# Mutating a minibinder against a Brucella/Ochrobactrum SCO4402 family protein

The target was an SCO4402 family protein from the Brucella/Ochrobactrum group, or possibly one domain of it.

Target sequence: MINNDLKYPSMREELLRSLLELSDPEYQRNKWLPENSSNGVPESNLDYSVHFLFDDTSLSTSPEKCIGWFLKDECEAKLVFEVSQRLSDIFMKYGTELEDRDYIQLPEWVDVVRKAKFAYDAIK

Starting 68-residue minibinder: MKYKFAKNKEPTLAILEGRLKRMINRYKKGRITLEELKHFILQQKKIYGEEEVKSTLKELGFLEEIYN

The site comprised target helices bearing acidic residues (E14, D55, D56) and hydrophobic ones (M11, F54, F91), together with neighbouring loops. All structures and binding effects were computed with a model, and none was measured. Each variant was made from the incumbent, the best design so far, and compared with it. Mutation positions refer to the binder.

## 1. Position 31

R to N at position 31 replaced a loop arginine lying against target E14 and the like-charged R17. Computed binding went down. Asparagine hydrogen-bonded to E14 but no longer reached R17, so the lost packing may have outweighed any relief from repulsion.

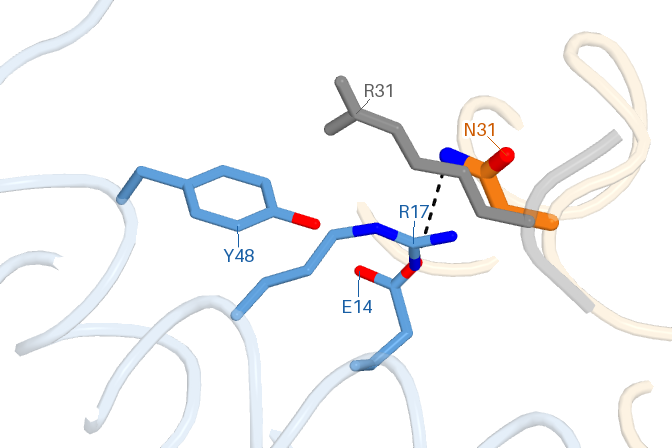
R to N at position 31 near target E14, R17 and Y48, with the old side chain gray, the new one orange and target residues blue. In every panel, a dashed line is a polar contact in that particular model; some don't hold up in repeat predictions, and the text doesn't count them.

## 2. Positions 3, 9 and 22

This variant combined Y to N at position 3, K to N at 9 and R to Y at 22. Y3 had nestled among target L46, D47, V50, F91 and T96, K9 had lacked a lasting contact, and R22 had formed a salt bridge with target D56. Predicted affinity was far lower, with no reliable binding geometry. Losing the ring or the bridge could explain this.

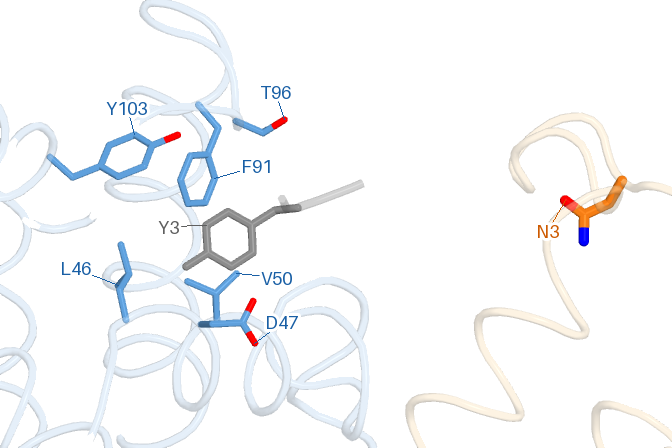
Y to N at position 3, overlaid on the incumbent's pose, near target L46, V50 and F91.

## 3. Positions 26, 31 and 33

The mutations were R to Q at position 26, R to L at 31 and T to I at 33. R26 had bridged target E14 and D56, R31 had touched E14 and R17, and T33 had grazed S10. The modelled interaction got much weaker and its arrangement uncertain, perhaps because the acidic patch lost positive partners.

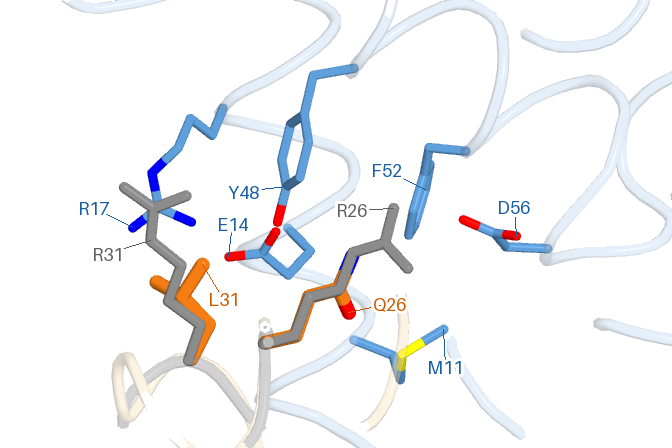
R to Q at position 26 and R to L at 31, overlaid near target E14, R17 and D56.

## 4. Position 7

K to L at position 7 replaced a loop lysine with no persistent target contact. Computed binding went up, and the variant became the incumbent. Leucine settled against target F91, M92 and T96, probably covering a nonpolar surface that suited lysine poorly. Binder K9 and R22 also gained hydrogen bonds to target S60 and H51, respectively.

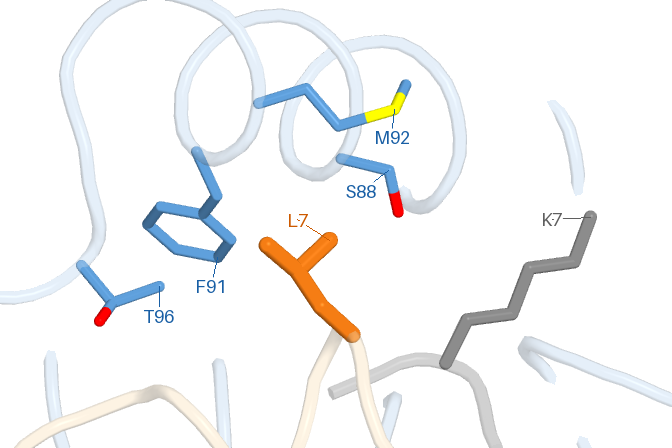
K to L at position 7 near target F91, M92 and T96, with the old binder overlaid on the new pose.

## 5. Position 15

I to E at position 15 altered a first-helix residue that only brushed target D55. The variant was inferior by the score. Glutamate sat near D55, suggesting charge repulsion, and binder K9 lost its hydrogen bond to the target F54 backbone.

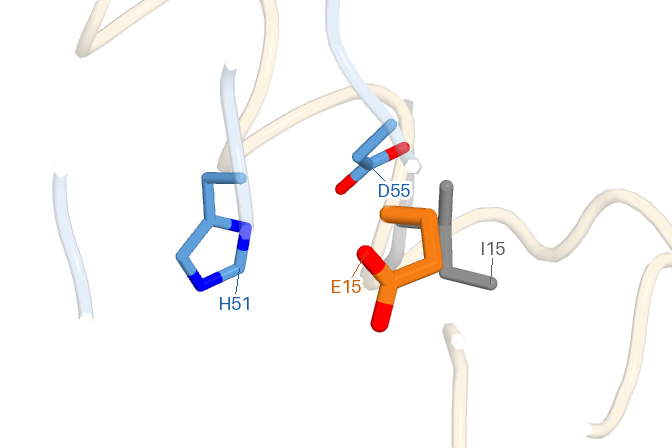
I to E at position 15 near target H51 and D55.

## 6. Positions 1, 6 and 23

M to K at position 1 came with A to M at 6 and M to R at 23. M1's backbone had bonded to target E97, A6 had rested on F54 and F91, and M23 had touched M11. The combination was predicted to be severely damaging, and the model could not place it reliably. Crowding at position 6 was one possible cause.

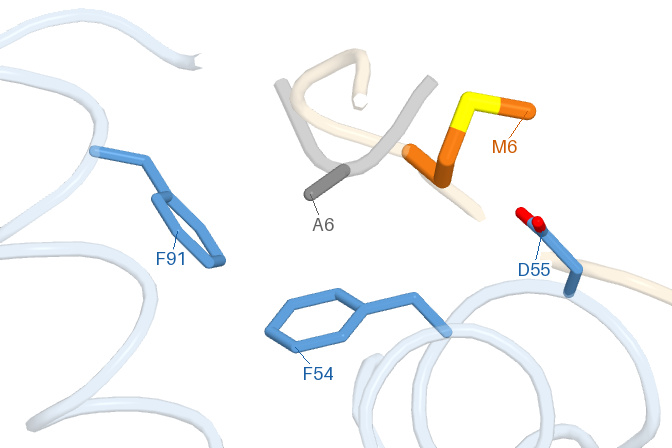
A to M at position 6 near target F54, D55 and F91.

## 7. Positions 5, 26 and 40

Here the mutations were F to I at position 5, R to Q at 26 and F to L at 40. F5 had covered target V50, H51, F54 and D55, R26 had paired with E14 and D56, and F40 had touched D56. Computed binding fell sharply, leaving the docking uncertain. The loss of aromatic surface, charge or both may have been responsible.

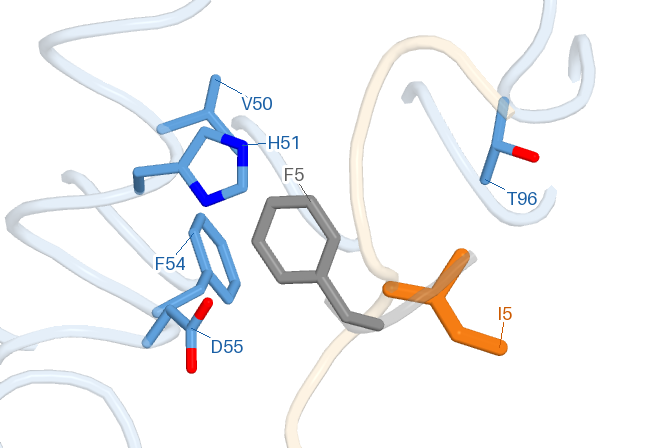
F to I at position 5, overlaid near target V50, H51 and F54.

## 8. Position 26

R to M at position 26 replaced the first-helix arginine bridging target E14 and D56. Predicted affinity was much lower. Methionine still touched E14 but could form no salt bridges, and binder M23 lost contact with target M11. A long side chain without charge was apparently insufficient.

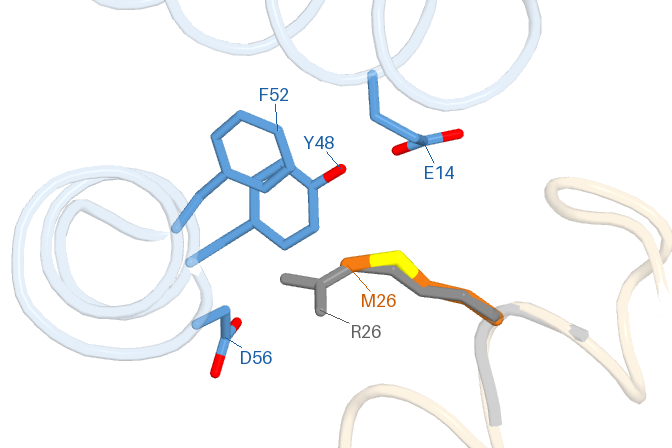
R to M at position 26 near target E14, Y48 and D56.

## 9. Position 22

R to K at position 22 exchanged a first-helix arginine that hydrogen-bonded to target H51 and formed salt bridges with D55 and D56. The variant was far inferior by the score and had no dependable pose. Lysine kept the charge, so arginine's reach and broad, hydrogen-bonding guanidinium group probably mattered.

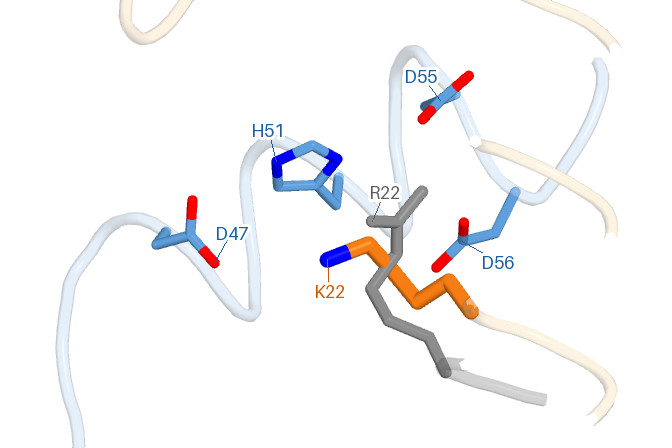
R to K at position 22 near target H51, D55 and D56.

## 10. Positions 2, 22 and 26

K to Q at position 2 accompanied R to E at both 22 and 26. K2 had paired with target D100, and the arginines with E14, D55 and D56. The modelled interaction got far weaker, and no convincing complex emerged. Acids facing an acidic patch were likely repelled.

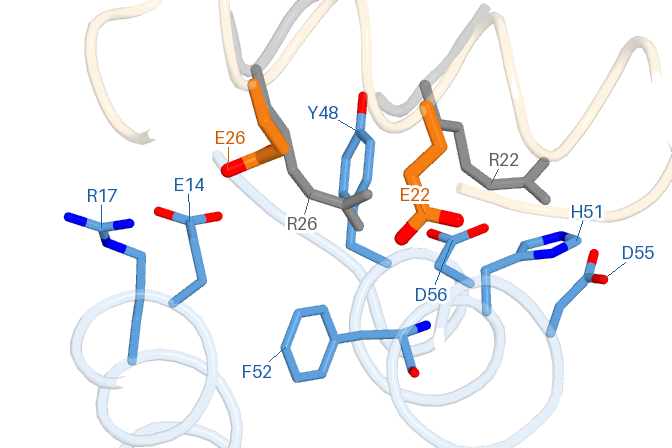
R to E at positions 22 and 26, overlaid near target E14, D55 and D56.

## 11. Positions 36, 43 and 56

This variant carried E to W at position 36, Q to M at 43 and T to S at 56. E36, in the second helix, had touched target Y8 and S10 and bonded to the backbone of S10 and M11. Neither Q43 nor T56 had a regular partner.

The set was predicted to be highly advantageous and became the incumbent. W36 lay against target Y8, M11 and W69, M43 also reached W69, and S56 made no lasting contact. Binder E35 gained contact with target Y8, and R26 with Y48, while M23 lost M11. Covering the aromatic patch probably helped, though no mutation could be credited alone.

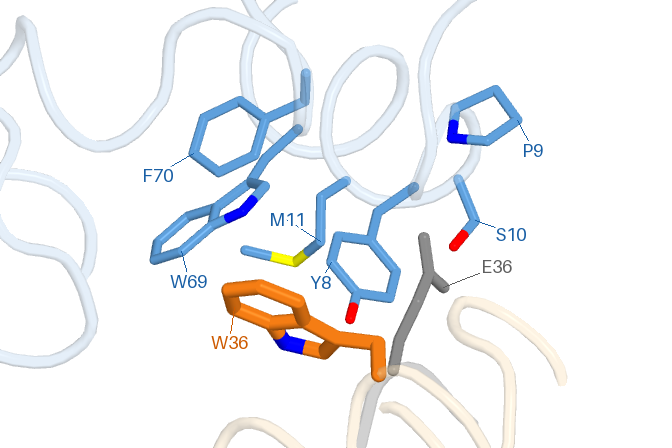
E to W at position 36 near target Y8, M11 and W69.

## 12. Positions 7, 22 and 40

L to G at position 7 joined R to A at 22 and F to H at 40. L7 had covered target F91, M92 and T96, R22 had held H51, D55 and D56, and F40 had touched D56. Computed binding dropped steeply, with no trustworthy placement. Glycine and alanine were presumably too small to preserve those contacts.

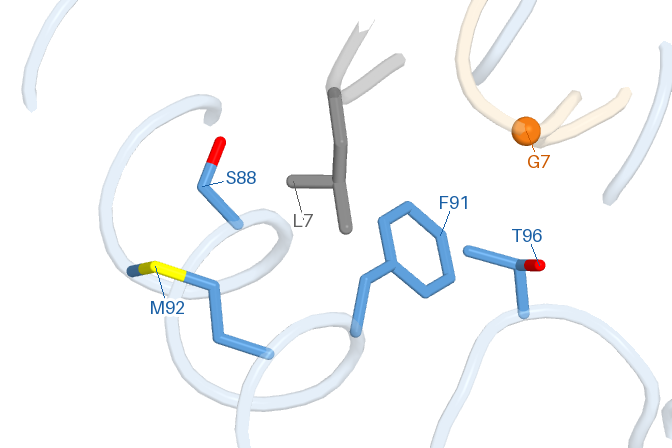
L to G at position 7, overlaid near target F91, M92 and T96.

## 13. Positions 1, 22 and 26

The mutations were M to F at position 1, R to Y at 22 and R to K at 26. M1 had skimmed target E97, while the arginines had engaged E14, Y48, H51, D55 and D56. Predicted affinity was far lower and the pose unresolved, plausibly because the arginine network was dismantled.

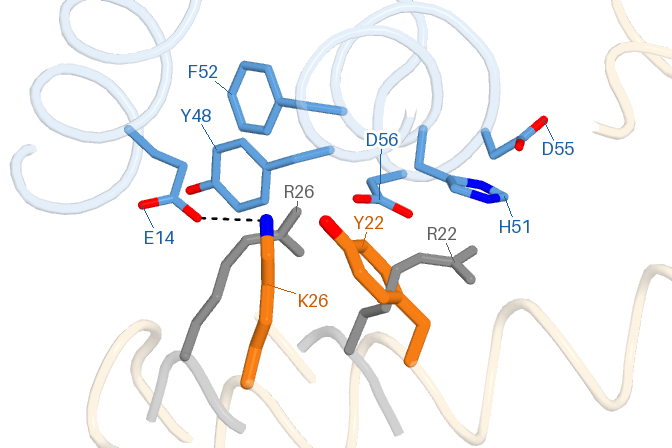
R to K at position 26 and R to Y at 22 near target E14, H51 and D56.

## 14. Position 22

R to K at position 22 was repeated on the newer incumbent, where arginine still held target H51, D55 and D56. It was predicted to be very damaging, again without a reliable pose. The added hydrophobic contacts apparently could not compensate.

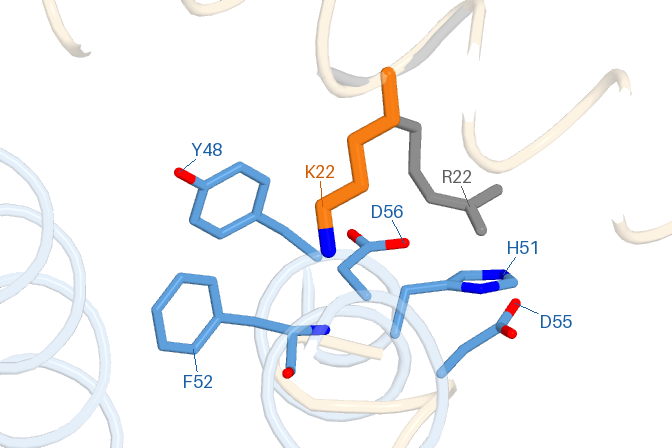
R to K at position 22, overlaid near target H51, D55 and D56.

## 15. Positions 9, 26 and 36

K to L at position 9 came with R to K at 26 and W to E at 36. K9 had hydrogen-bonded to target F54 and S60, R26 had engaged E14, Y48 and D56, and W36 had covered Y8, M11 and W69. The modelled interaction got much weaker and its geometry doubtful. Each mutation disturbed a contact, so the cause remained ambiguous.

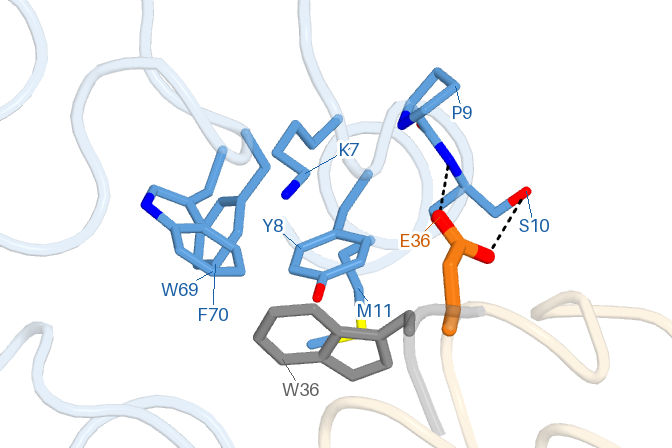
W to E at position 36 near target Y8, M11 and W69.

## 16. Positions 3, 6 and 9

This variant combined Y to K at position 3, A to E at 6 and K to E at 9. Y3 had filled the target pocket around V50, F91 and Y103, A6 had touched F54 and F91, and K9 had bonded to F54 and S60. Computed binding went far down. K3 merely grazed target T96, E6 approached the like-charged D55, and E9 had no stable partner. A new bridge from binder K4 to target D100 apparently could not offset this.

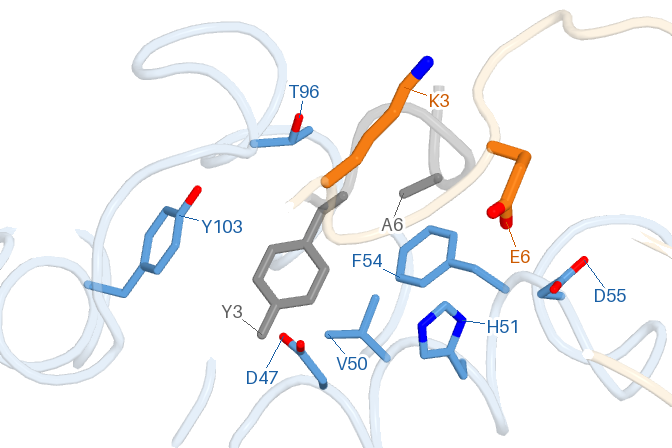
Y to K at position 3 and A to E at 6 near target V50, F54 and D55.

## 17. Positions 1, 5 and 19

The mutations were M to A at position 1, F to M at 5 and R to L at 19. M1 had brushed target E97, F5 had spanned V50, H51, F54 and D55, and R19 had bridged to D55. The variant was greatly inferior by the score. A1 touched E97, M5 kept only D55, and L19 lay against D55 and D56. Binder R22 also lost its D55 bridge, so weaker packing and charge pairing probably both contributed.

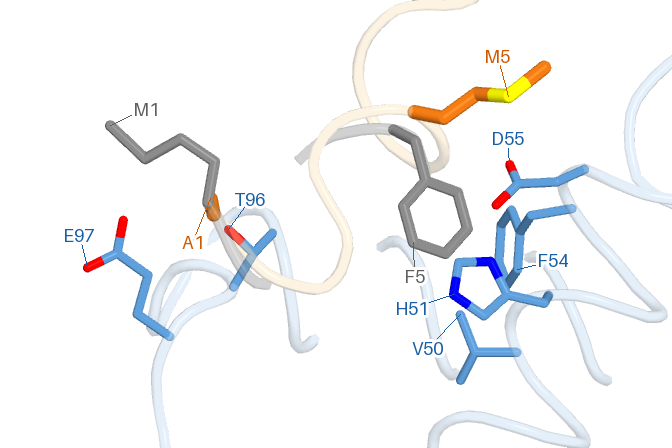
F to M at position 5 and M to A at 1 near target F54, D55 and E97.

## 18. Positions 2, 6 and 32

K to R at position 2 accompanied A to L at 6 and I to D at 32. K2 had paired with target D100, A6 had touched F54 and F91, and I32 had touched M11. Predicted affinity was much lower. R2 added a bridge to target D47 and L6 kept alanine's partners, but D32 sat near the like-charged E14. Binder Y3 lost target L46, Y103 and its T96 backbone bond, suggesting a displaced loop alongside the repulsion.

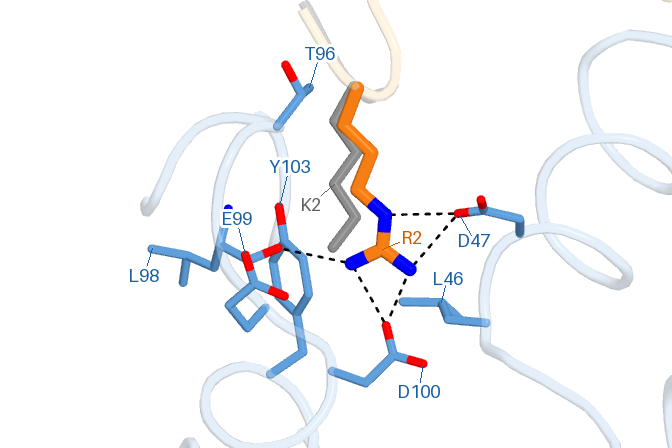
K to R at position 2 near target D47 and D100.

## 19. Position 22

R to T at position 22 replaced the partner of target H51, D55 and D56. Computed binding fell heavily, and the model found no credible arrangement. Short, neutral threonine presumably could not reproduce arginine's interactions.

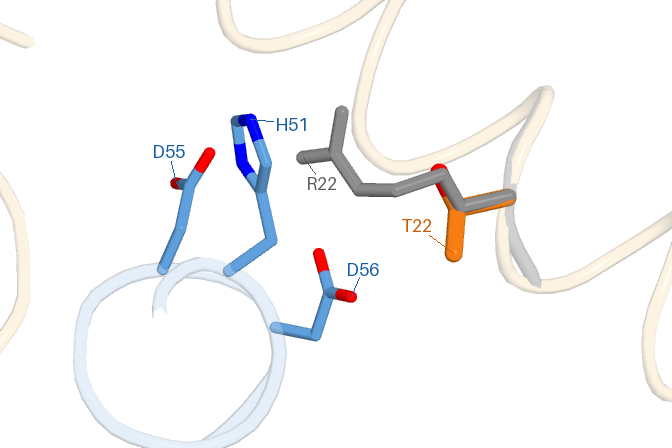
R to T at position 22, overlaid near target H51, D55 and D56.

## The final design and what the predictions favored

Variant 11 was best overall, with a confidently modelled interface and far higher predicted affinity than the start. It carried K to L at position 7, E to W at 36, Q to M at 43 and T to S at 56.

Final sequence: MKYKFALNKEPTLAILEGRLKRMINRYKKGRITLEWLKHFILMQKKIYGEEEVKSSLKELGFLEEIYN

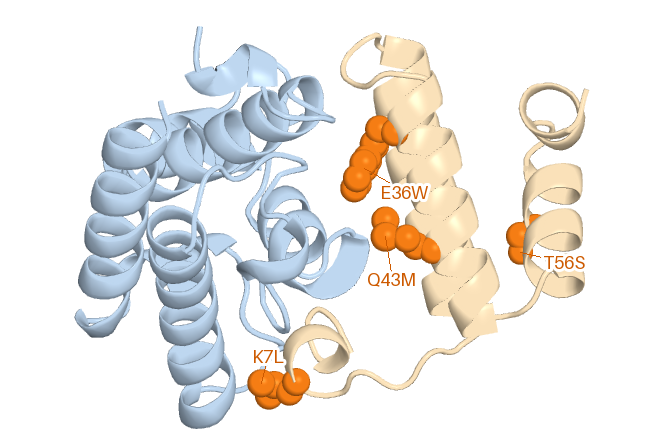
The final complex, with the target pale blue, the binder pale orange and side chains differing from the start as orange spheres.

The predictions favored arginines at binder positions 22 and 26, facing target E14, D55 and D56. Even lysine fell well short at 22, as did methionine at 26.

On either side of this charged centre, they favored hydrophobic packing: leucine at 7 against target F91 and M92, and, tested together, tryptophan at 36 and methionine at 43 around target W69. Evidence from combined mutations also supported keeping aromatic Y3 and F5, small A6, nonpolar I32 and basic K9 and R19 in the binder.

They disfavored trimming the arginines, including R31, removing the rings from the N-terminal loop, and placing acids near target E14, D55 or D56.